# Redesigning a nanobody against a gamma carbonic anhydrase family protein

Target, a gamma carbonic anhydrase family protein: MIREFKGKKPVVSDRAFIDDSAVIMGNVIVEENASIWPHAVVRADDAKIIIKEGAAILDKAFIEAPKEVIIGKGSIISHGAIIHGSVIEENVLVGIGAIVLEVNVGKNSIVAAGAVVTRDVEEGSMVAGVPAKKIRDASKEEIEKTKAMAKELLEKAKYLRKEY

Starting nanobody, numbered sequentially along its chain: EVQLQASGGGLVQPGGSLRLSCAASGIDVGTNVMSWYRQAPGKQREVVATIVIHGITKYQDSVEGRFTISRDMAKNTVYLQMNSLKPEDTAVYFCNAIDLRNNKEEYWGQGTQVTVSS

Every structure and outcome here reflects how a prediction model saw the interface, and none was measured in a laboratory.

## Trial 1: T50S, I53Y and E106A

In the binder's CDR2, Thr50 rested against target Val130, and Ile53 against target His84 and Leu101. Glu106, in CDR3, only grazed target Arg119. The variant was far less likely to bind, by the model, and the starting design remained the incumbent.

No reliable binding arrangement emerged. Tyrosine may have been too bulky at position 53, or serine too small at 50, but the changes could not be judged separately.

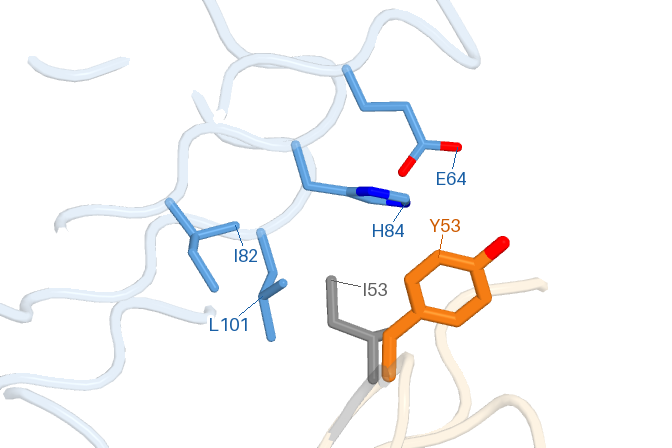
I53Y near target Glu64, Ile82, His84 and Leu101, with the old side chain gray, the new one orange and target residues blue. Each close-up shows one of several predicted models, with close polar atoms joined by dashes; the text goes by what most predictions agree on, which may be fewer bonds.

## Trial 2: H54F

Binder His54, in CDR2, lay against target Phe62 and Glu64 and hydrogen-bonded to the latter. Phenylalanine here was predicted to weaken binding, and the incumbent stood.

The new ring still met Phe62 but lost Glu64. Phenylalanine has no polar group to offer a carboxylate, which probably explained the cost.

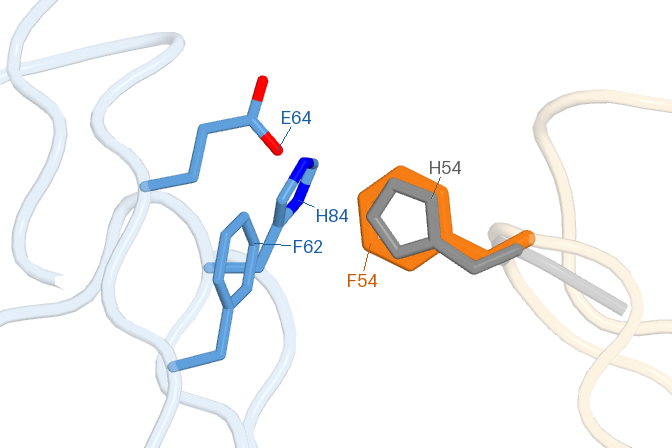
H54F beside target Phe62, Glu64 and His84.

## Trial 3: K104E

Lys104, in the binder's CDR3, leaned on target Glu102 and hydrogen-bonded to its backbone, while its own backbone bonded to target Arg119. The charge reversal scored below the incumbent and was dropped.

Glutamate merely brushed target Glu102, Val103, Thr118 and Arg119, and binder Lys58 lost its bond to the backbone of target Gly97. A carboxylate cannot donate hydrogen bonds as lysine does, and Glu102 may also have repelled it.

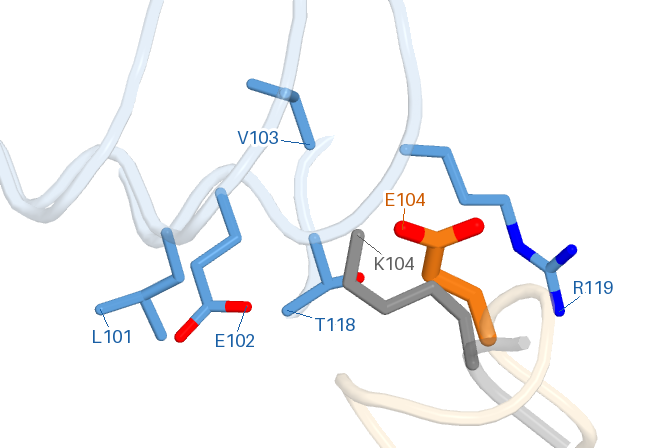
K104E among target Glu102, Val103, Thr118 and Arg119.

## Trial 4: T50M, H54Y and K104S

These changes replaced binder Thr50 on target Val130, His54 on target Phe62 and Glu64, and Lys104 on target Glu102 and Arg119. Predicted binding was stronger, and this variant became the incumbent.

Met50 spread across target Val116, Val130 and Pro131, a nonpolar patch suited to a long, flexible side chain. Tyr54 kept both the Phe62 contact and the Glu64 hydrogen bond, while Ser104 bonded to the backbone of target Thr118.

Elsewhere, binder Val52 gained contact with target Leu101, Leu100 with target Glu102, and Glu106 formed a salt bridge with target Arg119. Binder Lys58 lost its bond to target Gly97, evidently an affordable loss. No single change could be credited from this trial.

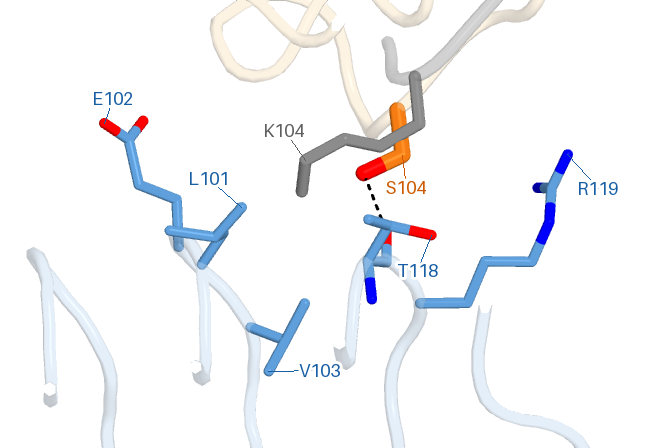
K104S near target Glu102, Thr118 and Arg119.

## Trial 5: I53S, Y54R and I56L

Along the binder's CDR2, Ile53 covered target His84 and Leu101, Tyr54 engaged target Phe62 and Glu64, and Ile56 sat on target Ile99. Together the replacements were predicted to be deleterious, so none was kept.

Ser53 hydrogen-bonded to His84 and Arg54 formed a salt bridge with Glu64, but Leu56 scarcely reached target Ile82 and Ile99. The new polar links apparently did not repay the lost packing on Phe62, Leu101 and Ile99.

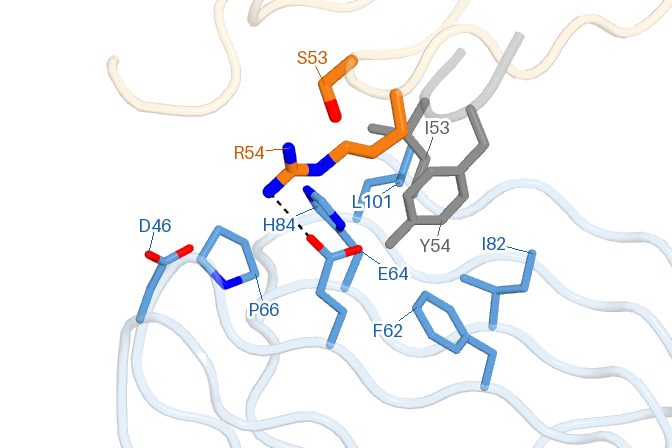
Y54R and I53S with target Phe62, Glu64, His84 and Leu101.

## Trial 6: Y54N

Binder Tyr54 set its ring against target Phe62 and hydrogen-bonded to target Glu64. With asparagine in its place, predicted binding was much weaker, and tyrosine stayed.

Asn54 held no lasting contact with the target, and binder Leu100 lost target Glu102. Asparagine can donate hydrogen bonds, but it probably lacked the reach and ring surface that this site favored.

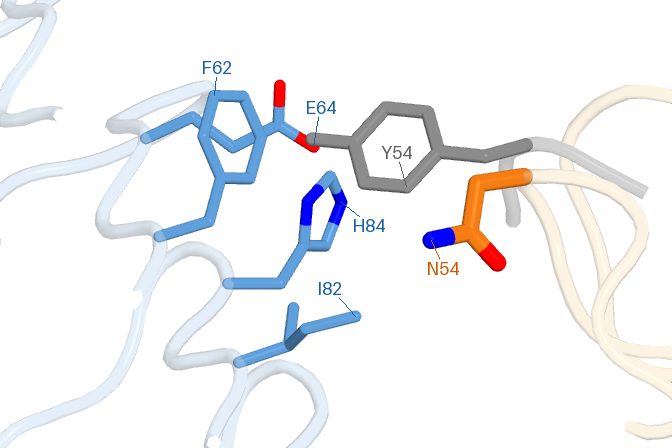
Y54N near target Phe62, Glu64, Ile82 and His84.

## Trial 7: I56L, K58W and E106D

In the incumbent, Ile56 contacted target Ile99, Lys58 of CDR2 lay across target Val116 and Val130, and Glu106 paired with target Arg119. The variant scored far below the incumbent and was discarded.

The model could not place it with confidence. Tryptophan may have crowded the valines, and the shorter aspartate may have fallen short of Arg119, but neither idea was tested alone.

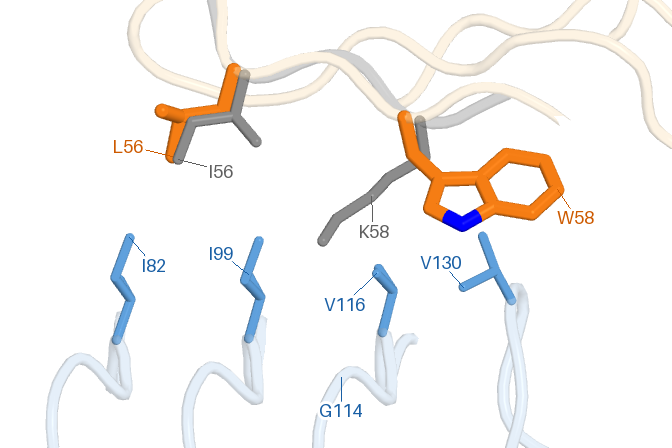
K58W and I56L near target Ile99, Val116 and Val130.

## Trial 8: M50L, Y54R and S104I

Binder Met50 covered target Val116, Val130 and Pro131, Tyr54 met target Phe62 and Glu64, and Ser104 bonded to the backbone of target Thr118. Replacing them was predicted to weaken binding greatly, leaving the incumbent in place.

Without a dependable complex, contacts could not explain the result. Arg54 had now appeared in two unfavorable variants, though always alongside other changes.

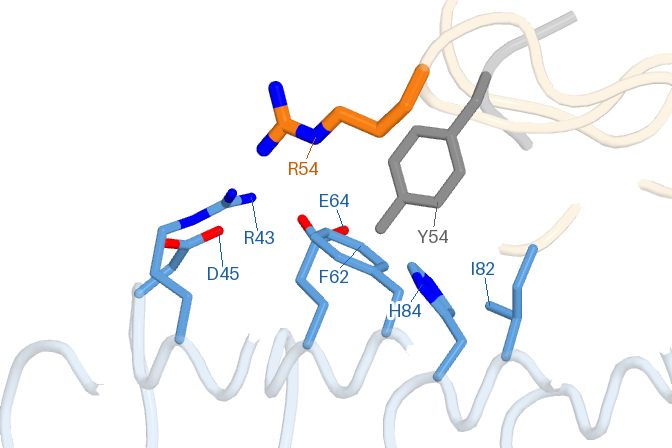
Y54R with target Arg43, Asp45, Phe62 and Glu64.

## Trial 9: S104G

Binder Ser104 hydrogen-bonded to the backbone of target Thr118. Removing its side chain was predicted to strengthen binding, and the glycine variant took over as incumbent.

Gly104 used its own backbone to bond with the Thr118 backbone and with target Arg119. Binder Leu100 also gained contact with Thr118, and Asn103 bonded to the backbone of target Asp120. Glycine's small size and flexibility probably let CDR3 settle closer to this target loop.

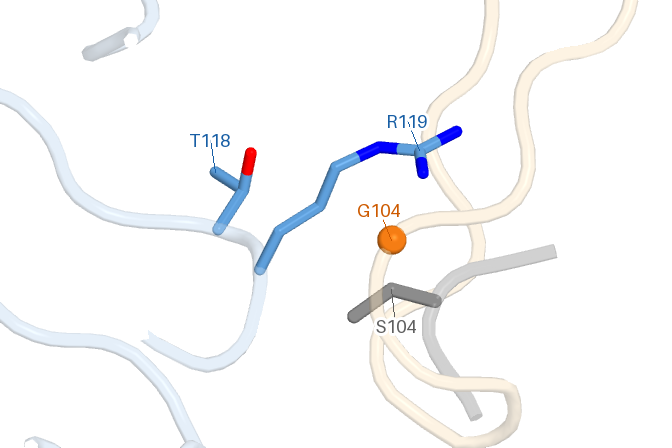
S104G beside target Thr118 and Arg119.

## Trial 10: M50T

This change restored the starting residue where binder Met50 spanned target Val116, Val130 and Pro131. By the model, the variant was less likely to bind, so methionine was retained.

Thr50 reached only Val130. New contacts from binder Tyr54 to target Ile82 and from Ile98 to target Pro131 did not compensate. This isolated reversal supported methionine's contribution, most likely through wider coverage of the nonpolar patch.

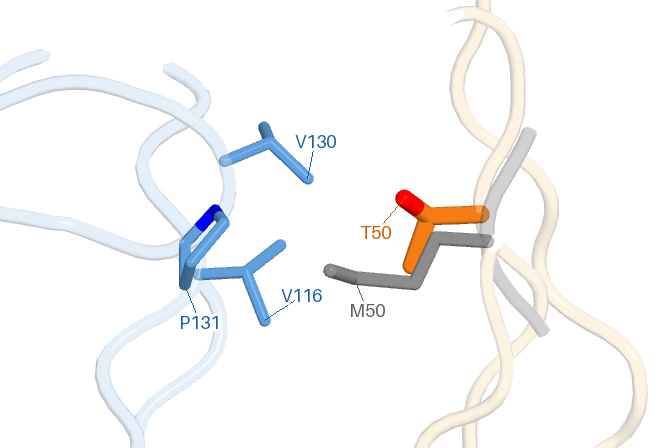
M50T against target Val116, Val130 and Pro131.

## Trial 11: V52S

Val52, in the binder's CDR2, nestled against target Leu101. Serine was predicted to be strongly deleterious and was not adopted.

No trustworthy placement of the binder was found. A small polar residue is a poor partner for leucine, and valine may also have supported the shape of CDR2.

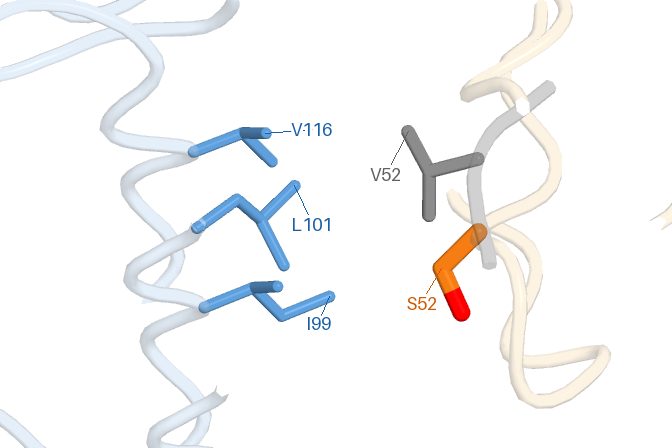
V52S near target Ile99, Leu101 and Val116.

## Trial 12: Y54H, L100I and E105P

Binder Tyr54 engaged target Phe62 and Glu64. In CDR3, Leu100 touched target Leu101, Glu102 and Thr118, while Glu105 only skimmed target Arg119. The variant scored above the incumbent and replaced it, carrying all three changes forward.

His54 lay against both Phe62 and Glu64 and kept the hydrogen bond. Ile100 retained Leu101 and Glu102 but not Thr118, and Pro105 remained peripheral. Proline may have stiffened CDR3 in a useful shape, but the contacts offered no clear explanation.

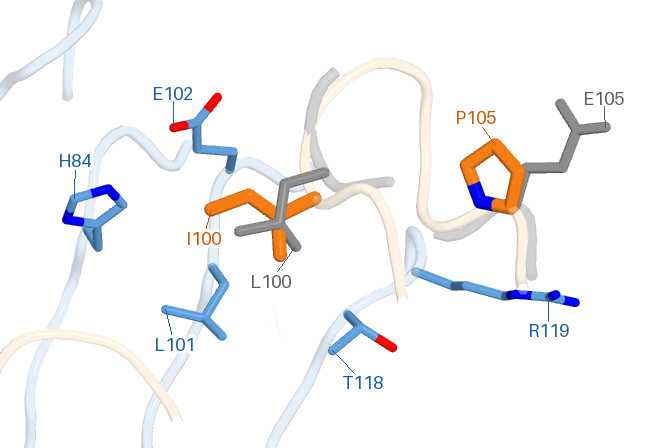
L100I and E105P near target Leu101, Glu102, Thr118 and Arg119.

## Trial 13: N103I

Asn103, in the binder's CDR3, rested on target Asp120 and hydrogen-bonded to its backbone. Predicted binding was far weaker with isoleucine, and the incumbent was unchanged.

Ile103 made no persistent target contact. Its hydrocarbon side chain could not replace the amide's hydrogen bonding and was probably ill suited to an acidic neighbor.

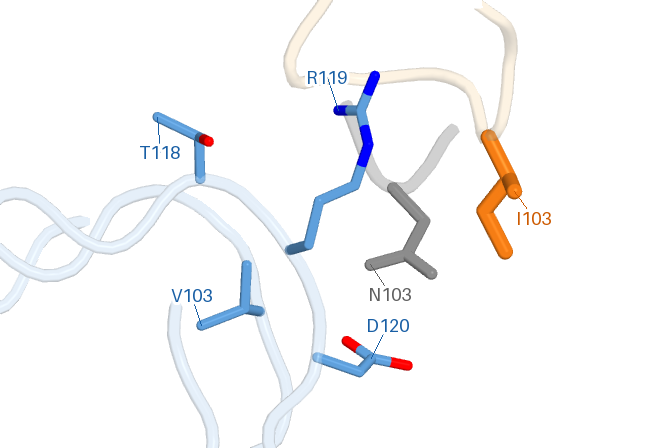
N103I beside target Arg119 and Asp120.

## Trial 14: M50Q, K58A and G104P

Binder Met50 and Lys58 shared target Val116 and Val130, with Met50 also reaching Pro131, and the Gly104 backbone bonded to target Arg119. This combination was much less likely to bind, by the model, and was set aside.

Its position on the target was uncertain. Glutamine added polarity, alanine removed packing surface, and proline restricted a flexible backbone; any of these could have been responsible.

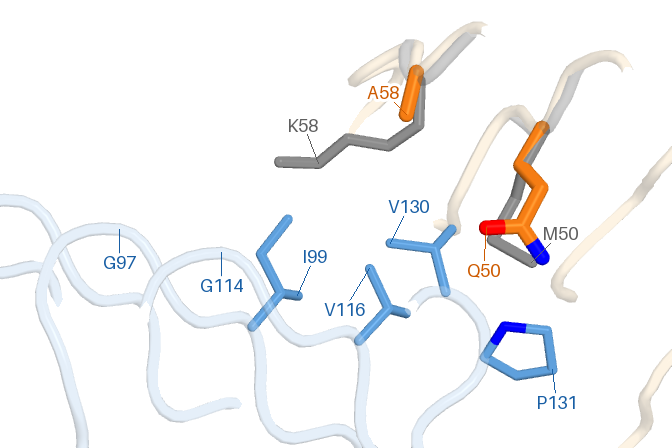
K58A and M50Q near target Val116, Val130 and Pro131, with the variant overlaid on the incumbent's pose.

## Trial 15: I98T, N103A and E106S

In the binder's CDR3, Ile98 contacted target Thr118 and Pro131, Asn103 bonded to target Asp120, and Glu106 paired with target Arg119. The replacements scored well below the incumbent, which was kept.

The model settled on no convincing complex. Nonpolar surface, an amide and a charge had been removed together, so their individual costs remained unknown.

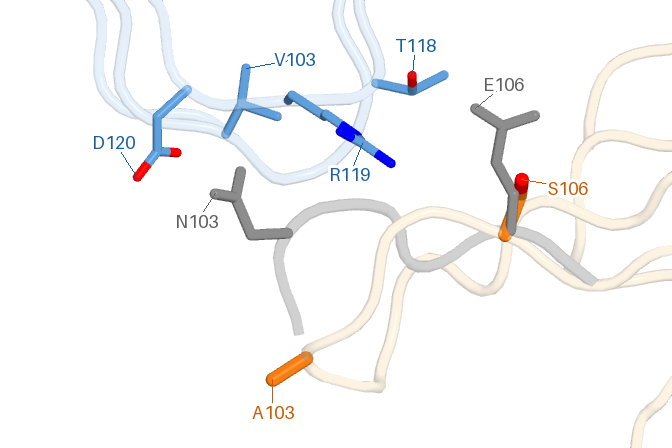
N103A and E106S near target Arg119 and Asp120, with the variant overlaid on the incumbent's pose.

## Trial 16: V33I, K58Q and G104D

Val33, in the binder's CDR1, lightly touched target Leu101 and Thr118. Lys58 lay on target Val116 and Val130, and Gly104 bonded through its backbone to target Arg119. The changes were predicted to weaken binding severely and were rejected.

No reliable contacts could be read. Aspartate may have obstructed the close approach that glycine allowed, although the other changes could equally have mattered.

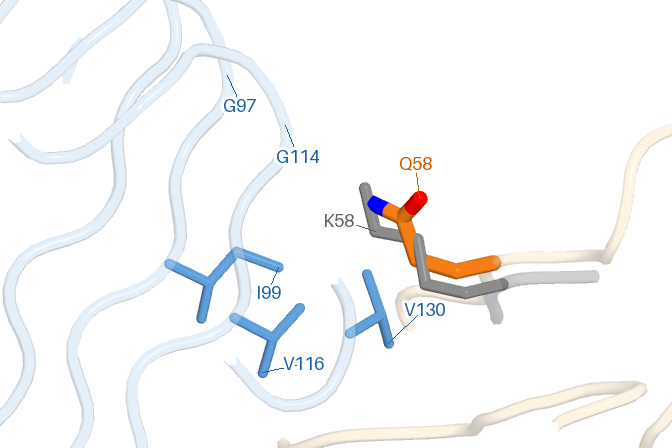
K58Q near target Gly97, Ile99, Val116 and Val130.

## What the predictions favor

The best design came from trial 12. It carried T50M, L100I, K104G and E105P, with His54 restored. Its predicted binding was much stronger than that of the starting design, and its interface was modelled with confidence.

Final nanobody: EVQLQASGGGLVQPGGSLRLSCAASGIDVGTNVMSWYRQAPGKQREVVAMIVIHGITKYQDSVEGRFTISRDMAKNTVYLQMNSLKPEDTAVYFCNAIDIRNNGPEYWGQGTQVTVSS

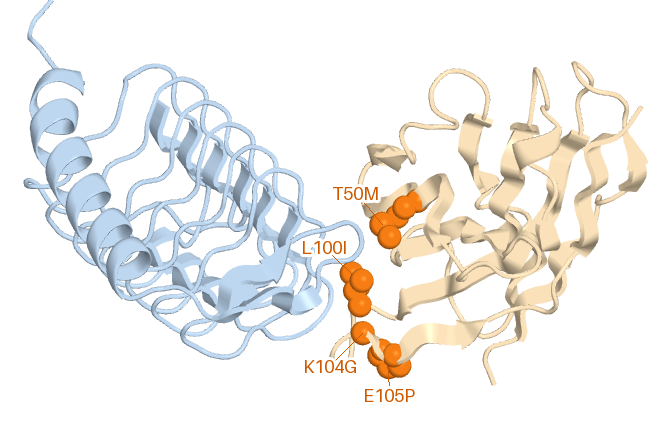
The final complex, with the target pale blue, the binder pale orange and side chains that differ from the start as orange spheres.

The predictions favored broad nonpolar coverage of the target. Binder Met50 suited target Val116, Val130 and Pro131, helped by the long chain of Lys58 on the valines. Val52, Ile53, Ile56, Ile98 and Ile100 supplied branched hydrocarbon around target His84, Ile99, Leu101 and Thr118. Of these, only positions 50 and 52 were tested alone.

Polar contacts were favored at specific sites. Binder position 54 did best with a hydrogen-bonding ring, histidine or tyrosine, serving both target Phe62 and Glu64. Along the target loop from Thr118 to Asp120, the model preferred glycine at binder position 104 and asparagine at 103. Glu106 paired with target Arg119, although its contribution was never isolated.

The predictions argued against shortening Met50 to threonine, making Val52 polar, giving up either the ring or the hydrogen bond at 54, making Asn103 hydrophobic, and placing an acid at 104. They also cautioned against trading established packing for new polar links.